# Designing a minibinder against a DUF3703 domain-containing protein

The target is a DUF3703 domain-containing protein from Pseudomonadota.

Target sequence: MSKFAKNIAPYITEELAKSEETLRLGDPAKAFMHLENAHILGQESTYWHVKVHYLMLLWGLKQGNSKEVFGQVIRIIGAALLTSIKGVPVGNTGGSNVSPITPMPIKPEQAEIIAKAKENA

Starting binder sequence: EDEFVDFIFEEAKNSGDEDDIAFAVLQFLIRKLGLNRDDLSVLIAFLEANSDDDSEEYRAVYRALKAIADQ

Predicted complex (target, then binder):
């Protein structure tokens, strides 16, 4: 796991915990929003990027959403190829209908967290 | 789960081929979720019916599923 991946981990795990709690409370749409937040935070880390897409896949399974499940399989493969082997720093997005190169909206607080994680890496 | 991520990360380091990565991901998921040949047939039929997403990753997943099902 890279230094960036270690630095960003507390923030990602917080979002993942919120996702699990929200799903348990019966709000799967909000649970997915927390997965999207985790994706934004971790997209520069191959480790977190792949993990978050896997968790999105599991969410799709729980909801019976086969389109989301299959889209996430494709996204896992894209994340692995684009960030690790080719050496190309291409950001990936969440959700099955989004292009791998489409920028996601980033909140100011998210941008600050990412910047600090990079600075200390 | 962390086991899945570690496996895919190592596979990606050793291979740059979309087909190899797709094959590895699918084999892991099939084993983890306990998918049988009937499940694979349903997934293949789904891909054939919904082939409007013509990405390179999409084609790699389709080829890998067919290869596994033909085993």
């Amino acid at each position: 796991m890279s230094k960036f991946a270690k630095n960003i981990a507390p923030y990602i795990t917080e979002e993942l915990a919120k996702s699990e709690e929200t799903l348990r409370l019966g709000d799967p749409a909000k649970a997915f929003m927390h997965l999207e937040n985790a994706h934004i935070l971790g997209q520069e880390s191959t480790y977190w990027h792949v993990k978050v897409h896997y968790l999105m896949l599991l969410w799709g399974l729980k909801q019976g959403n086969s389109k989301e499940v299959f889209g996430q399989v494709i996204r896992i493969i894209g994340a692995a190829l684009l960030t690790s082997i080719k050496g190309v720093p291409v950001g990936n997005t969440g959700g099955s209908n989004v292009s791998p190169i489409t920028p996601m909206p980033i909140k100011p607080e998210q941008a600050e967290i990412i910047a600090k994680a990079k600075e200390n890496a | 789960e962390d086991e899945f991520v570690d496996f895919i990360f190592e596979e990606a380091k050793n291979s740059g081929d979309e087909d190899d990565i797709a094959f590895a991901v699918l084999q892991f998921l099939i084993r983890k979720l306990g998918l049988n040949r009937d499940d694979l047939s349903v997934l293949i039929a789904f891909l054939e019916a919904n082939s409007d997403d013509d990405s390179e990753e999409y084609r790699a997943v389709y080829r890998a599923l067919k290869a596994i099902a033909d085993q």

None of these binders has been made or tested, so every structure and every effect on binding is a prediction.

1. On this prediction, tyrosine in place of the binder's Ala12 and phenylalanine in place of Val61 would weaken binding. Ala12 rests against target Ala80, and Val61 against target Val73, Ile74 and Ile77. The variant cannot be placed reliably. Either ring may be too bulky for these close fits.

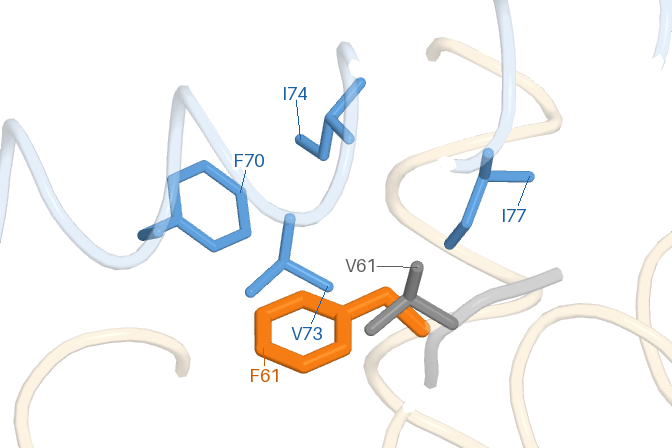
Phenylalanine in place of binder Val61 near target Phe70, Val73, Ile74 and Ile77, with the old side chain gray, the new one orange and target residues blue. These views use one predicted model apiece and draw its polar contacts as dashes; some don't hold up in repeat predictions, and the text doesn't count them.

2. With alanine in place of Val42 in the binder's third helix, predicted binding is about the same as for the starting design. Neither side chain touches the target steadily, which may explain the indifference, though binder Leu65 loses contact with target Phe70. The starting design stays.

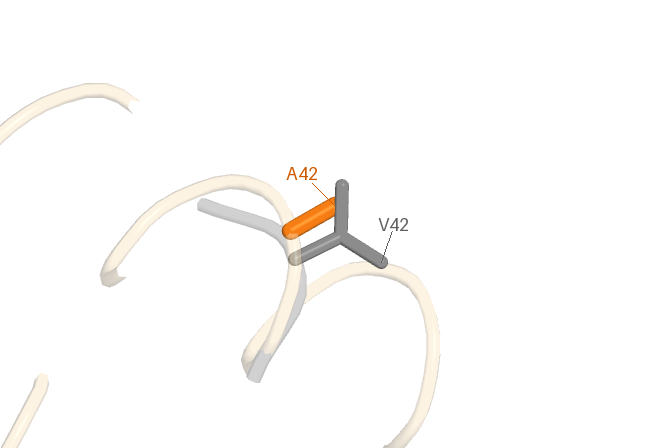
Alanine in place of binder Val42, with no target residue close enough to draw.

3. A variant with proline in place of Val5 and alanine in place of Val42 is expected to bind more strongly, and it becomes the best design so far. Pro5 keeps valine's contacts with target Tyr47 and Lys51, while Ala42 now reaches target Phe70. Other nonpolar contacts come and go. Since Ala42 alone changes little, the gain probably needs the proline, whose rigid ring can suit the start of a helix.

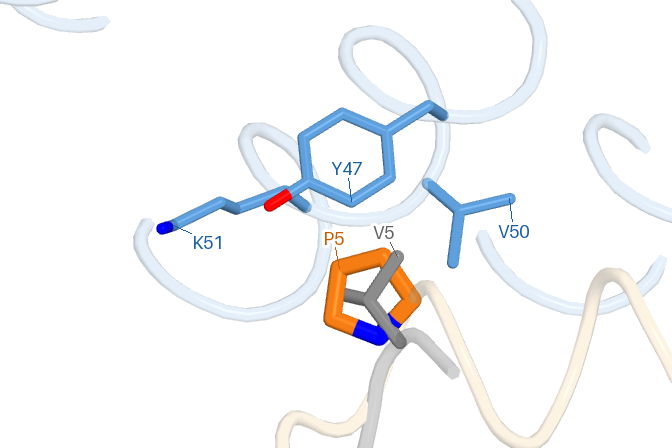
Proline in place of binder Val5, beside target Tyr47, Val50 and Lys51.

4. The predicted effect of methionine in place of Phe4 and phenylalanine in place of Leu33 is weaker binding. Phe4 lies against target Val50, Tyr54 and Ile76, and Leu33 against target Leu57 and Leu61. The new binding arrangement is uncertain. Losing a broad ring at one site or forcing one into the other could be responsible.

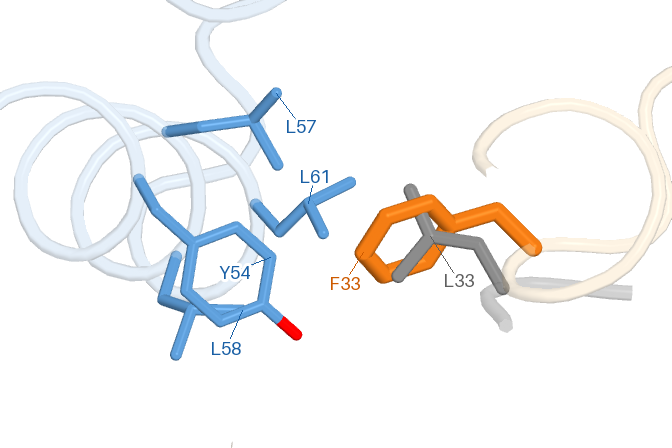
Phenylalanine in place of binder Leu33, near target Tyr54, Leu57, Leu58 and Leu61.

5. Asparagine in place of Asp17, together with lysine in place of Leu29, is predicted to compromise affinity severely. Asp17, in a loop, only grazes target Ile85, whereas Leu29 nestles against target Tyr54 and Val73. No dependable complex emerges. Burying a charge there would be costly, but this pair cannot isolate the lysine's effect.

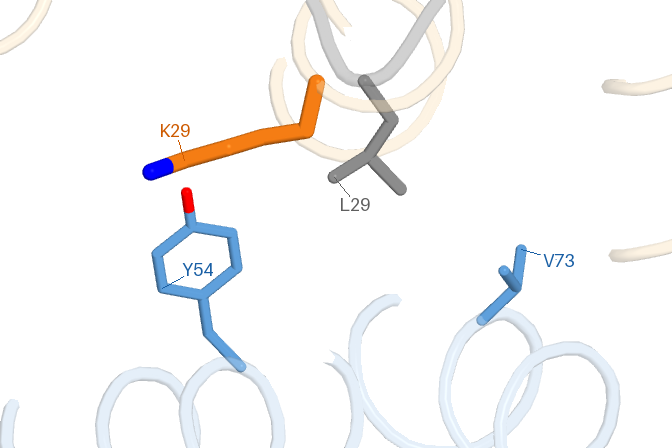
Lysine in place of binder Leu29, laid onto the earlier design's pose near target Tyr54 and Val73.

6. On this prediction, methionine in place of Leu29 would make binding much weaker. Leucine's contacts with target Tyr54 and Val73 again give way to an unresolved arrangement. Methionine is nonpolar too, so the site seems to need leucine's branched shape as well as its hydrophobicity.

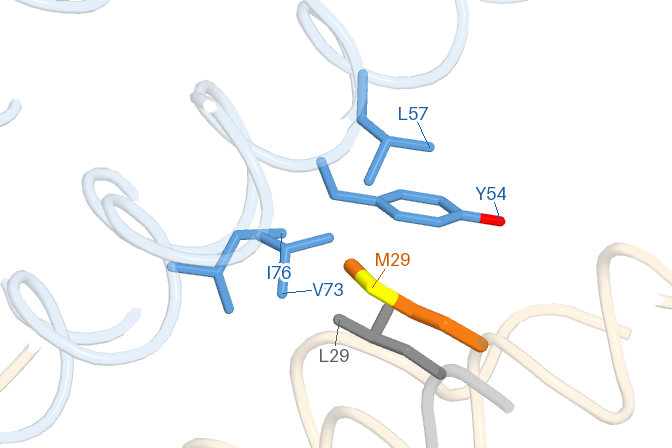
Methionine in place of binder Leu29, near target Tyr54, Leu57, Val73 and Ile76.

7. With threonine in place of Val25, expected binding is weaker than for the best design so far. Val25, in the binder's second helix, touches target Ile77, and the variant's position is unclear. Threonine has nearly valine's shape but swaps a methyl for a hydroxyl, which probably finds no partner on this oily surface.

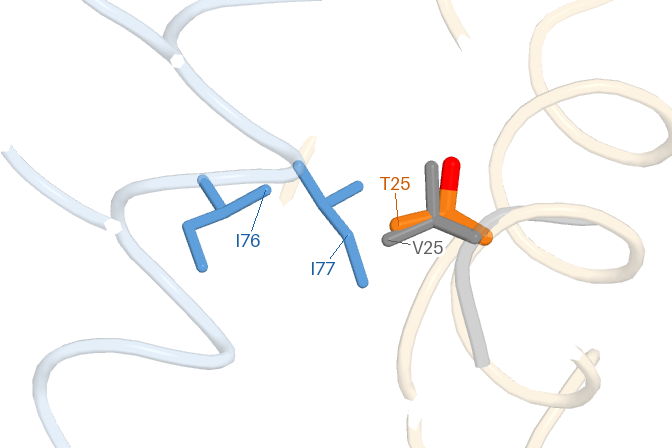
Threonine in place of binder Val25, beside target Ile76 and Ile77.

8. The variant with glutamine in place of Phe46 is expected to bind more weakly. The binder's ring lies against target Lys67 and Phe70, and without it the model settles on no trustworthy placement. A polar amide is plausibly a poor replacement beside an aromatic ring and lysine's hydrocarbon stem.

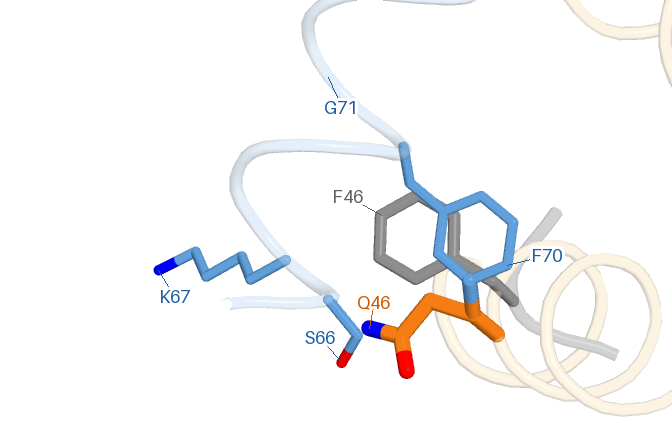
Glutamine in place of binder Phe46, near target Ser66, Lys67, Phe70 and Gly71.

9. The computed effect of valine in place of Ile8 is much stronger binding, and the substitution is carried forward. Both side chains touch target Val50 and Ala80. Along the same binder helix, Asp6 gains contact with target Tyr47, Phe9 with Thr83, and Ala12 with Ala80, although binder Leu29 and Ala42 lose contacts. Removing one carbon may let the first helix sit closer.

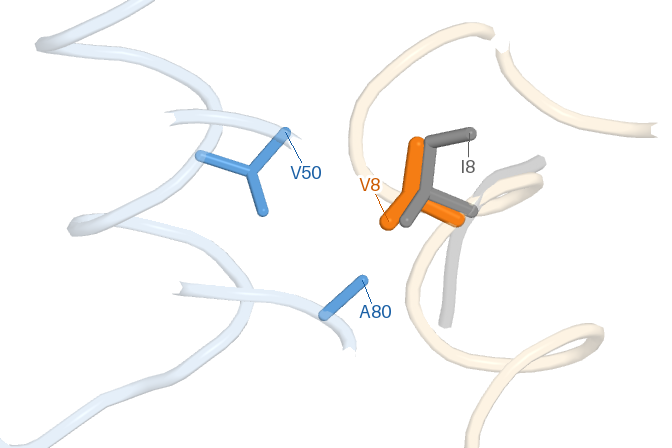
Valine in place of binder Ile8, beside target Val50 and Ala80.

10. Alanine in place of Leu43 is predicted to cut affinity sharply. Alanine still touches target Phe70, but binder Leu47 loses target Ile74 and binder Asp6 loses target Tyr47. Leucine's bulk probably both covers the ring and supports the surrounding packing.

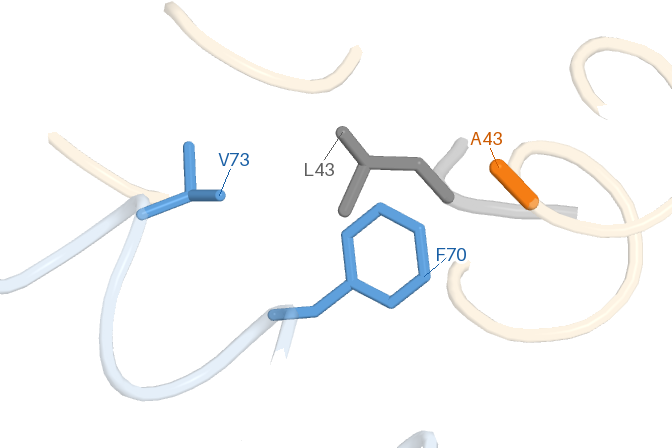
Alanine in place of binder Leu43, near target Phe70 and Val73.

11. On this prediction, asparagine in place of Ala22 would weaken binding greatly. The alanine's methyl group meets target Ile77, and the variant yields no convincing complex. A larger, polar side chain probably lacks both room and hydrogen-bond partners here.

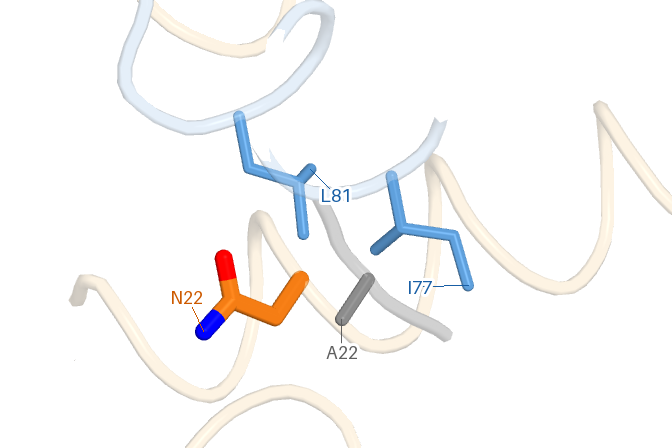
Asparagine in place of binder Ala22, near target Ile77 and Leu81.

12. With tyrosine in place of Asp2 and isoleucine in place of Asp6, modelled binding is far weaker. Asp2 forms a salt bridge with target Lys51, whereas Tyr2 makes no lasting contact. Ile6 touches target Tyr47 as the aspartate does. The lost salt bridge is a plausible cause, though neither substitution is tried alone.

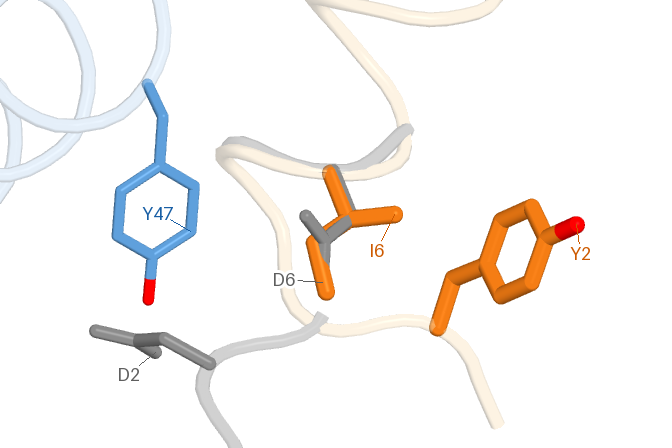
Tyrosine and isoleucine in place of binder Asp2 and Asp6 near target Tyr47, with the old binder laid onto the new pose.

13. A variant with leucine in place of Lys13 and tryptophan in place of Phe46 is expected to bind much more weakly. Position 13, previously free of steady contacts, gains a backbone hydrogen bond to target Ser84. Trp46 keeps target Phe70 but loses Lys67. The binder shifts, gaining some contacts while Pro5 leaves target Tyr47 and Lys51 and Phe4 leaves target Ile76. The larger ring may force this movement.

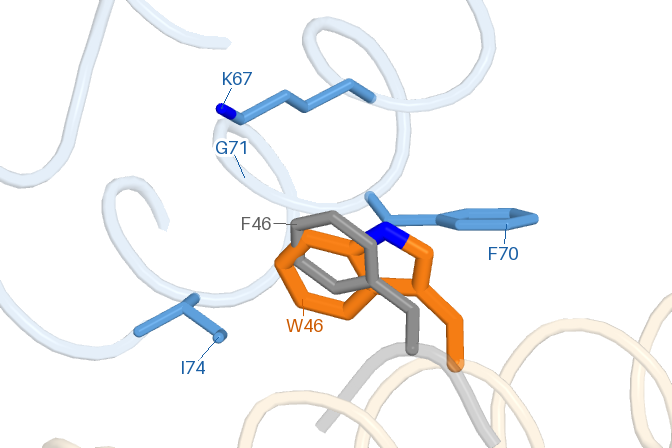
Tryptophan in place of binder Phe46, near target Lys67, Phe70, Gly71 and Ile74.

14. The predicted effect of methionine in place of Leu43 and leucine in place of Phe46 is weaker binding. Met43 only brushes target Phe70, and Leu46 keeps that ring but loses target Lys67. Binder Leu47 moves from target Ile74 to Phe70, and binder Glu57 also loses Ile74. Both replacements are hydrophobic, which suggests that shape matters here too.

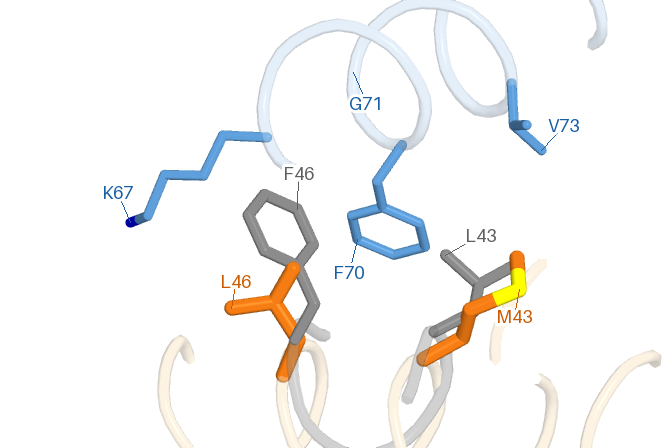
Methionine and leucine in place of binder Leu43 and Phe46, near target Lys67, Phe70, Gly71 and Val73.

15. Proline in place of Glu18, with threonine in place of Val61, is predicted to boost affinity, and both are kept. Pro18 retains contact with target Leu81 but gives up a salt bridge to target Lys86. Thr61 keeps target Ile77 and loses Ile74. Binder Leu29 regains target Val73, Ala42 regains Phe70, and Phe46 reaches Gly71. Proline may steady the start of the second helix, but the credit cannot be divided.

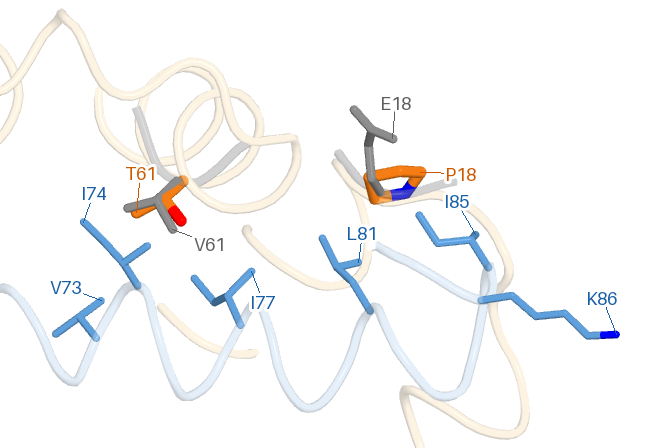
Proline and threonine in place of binder Glu18 and Val61, near target Ile74, Ile77, Leu81 and Lys86.

16. On this prediction, asparagine in place of Ala22 and glutamate in place of Tyr58 would make binding far weaker. Ala22 contacts target Ile77, while Tyr58 just skims target Ile74. The variant's placement is doubtful. Asn22 alone is very damaging in variant 11, so little can be concluded about Glu58.

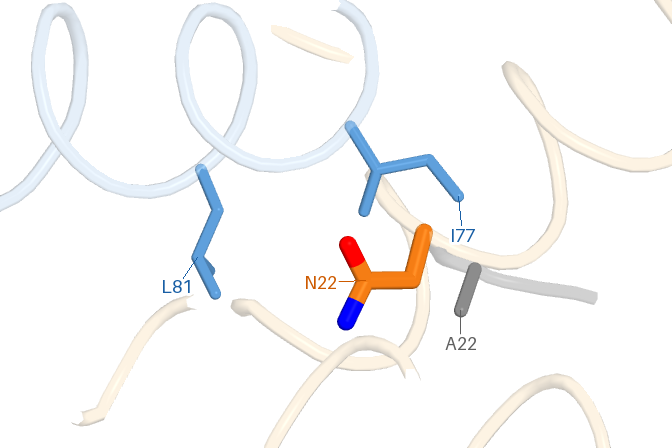
Asparagine in place of binder Ala22, beside target Ile77 and Leu81.

17. With tyrosine in place of Phe4 and methionine in place of Leu33, predicted binding is weaker. Met33 keeps target Leu61 and adds Leu57. The binder shifts, and Tyr4 leaves target Val50, Tyr54 and Ile76 for Thr46 and Ala80, hydrogen-bonding to the latter's backbone. Binder Val8 and Ala12 lose contacts. The added hydroxyl may be ill suited to the original nonpolar site.

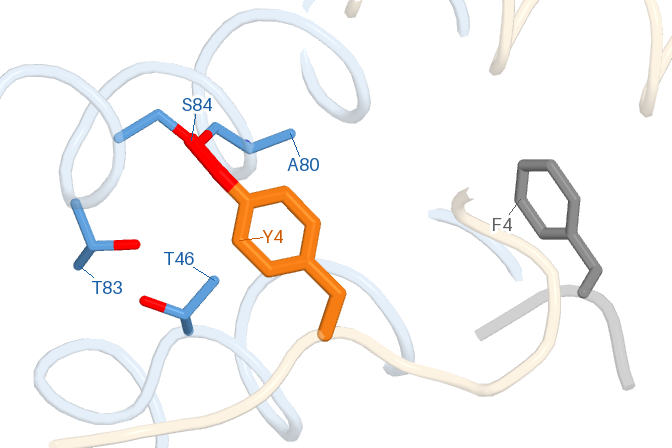
Tyrosine in place of binder Phe4 near target Thr46, Ala80, Thr83 and Ser84, with the old binder laid onto the new pose.

The best design overall is variant 15, carrying Pro5, Val8, Pro18, Ala42 and Thr61. It is predicted to bind far more strongly than the starting design, with a confidently modelled interface.

Final binder sequence: EDEFPDFVFEEAKNSGDPDDIAFAVLQFLIRKLGLNRDDLSALIAFLEANSDDDSEEYRATYRALKAIADQ

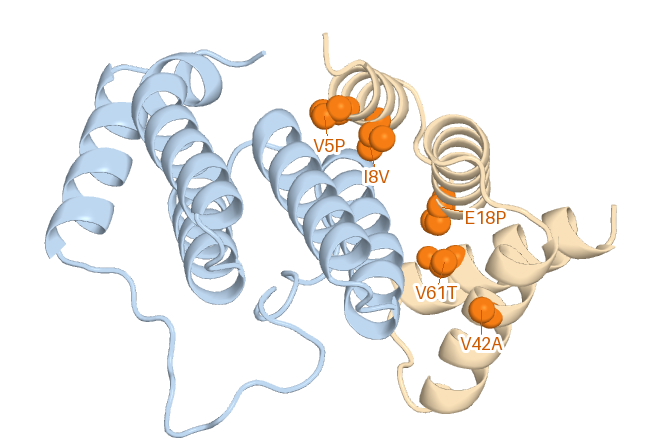
The final complex, with the target pale blue, the binder pale orange and side chains that differ from the start as orange spheres.

The predictions favor a closely fitted, mostly nonpolar surface against the target's helices. On the binder's first helix, that means phenylalanine at position 4 against target Val50, Tyr54 and Ile76, the compact valine at 8 against Val50, and alanine at 12 against Ala80. On the second, they favor small nonpolar residues at 22 and 25 against target Ile77, and leucines at 29 and 33 against Tyr54, Val73 and Leu61. On the third, Leu43 and Phe46 cover target Phe70. Prolines near helix starts, at 5 and 18, and threonine at 61 belong to improved designs, though each arrives with a partner.

The predictions disfavor polar side chains at 22, 25 and 46, methionine at 29 and alanine at 43. Paired substitutions also advise caution about adding bulky rings at close contacts or removing the aspartates near the binder's N terminus. A new hydrogen bond does not appear to repay the loss of well-fitted packing.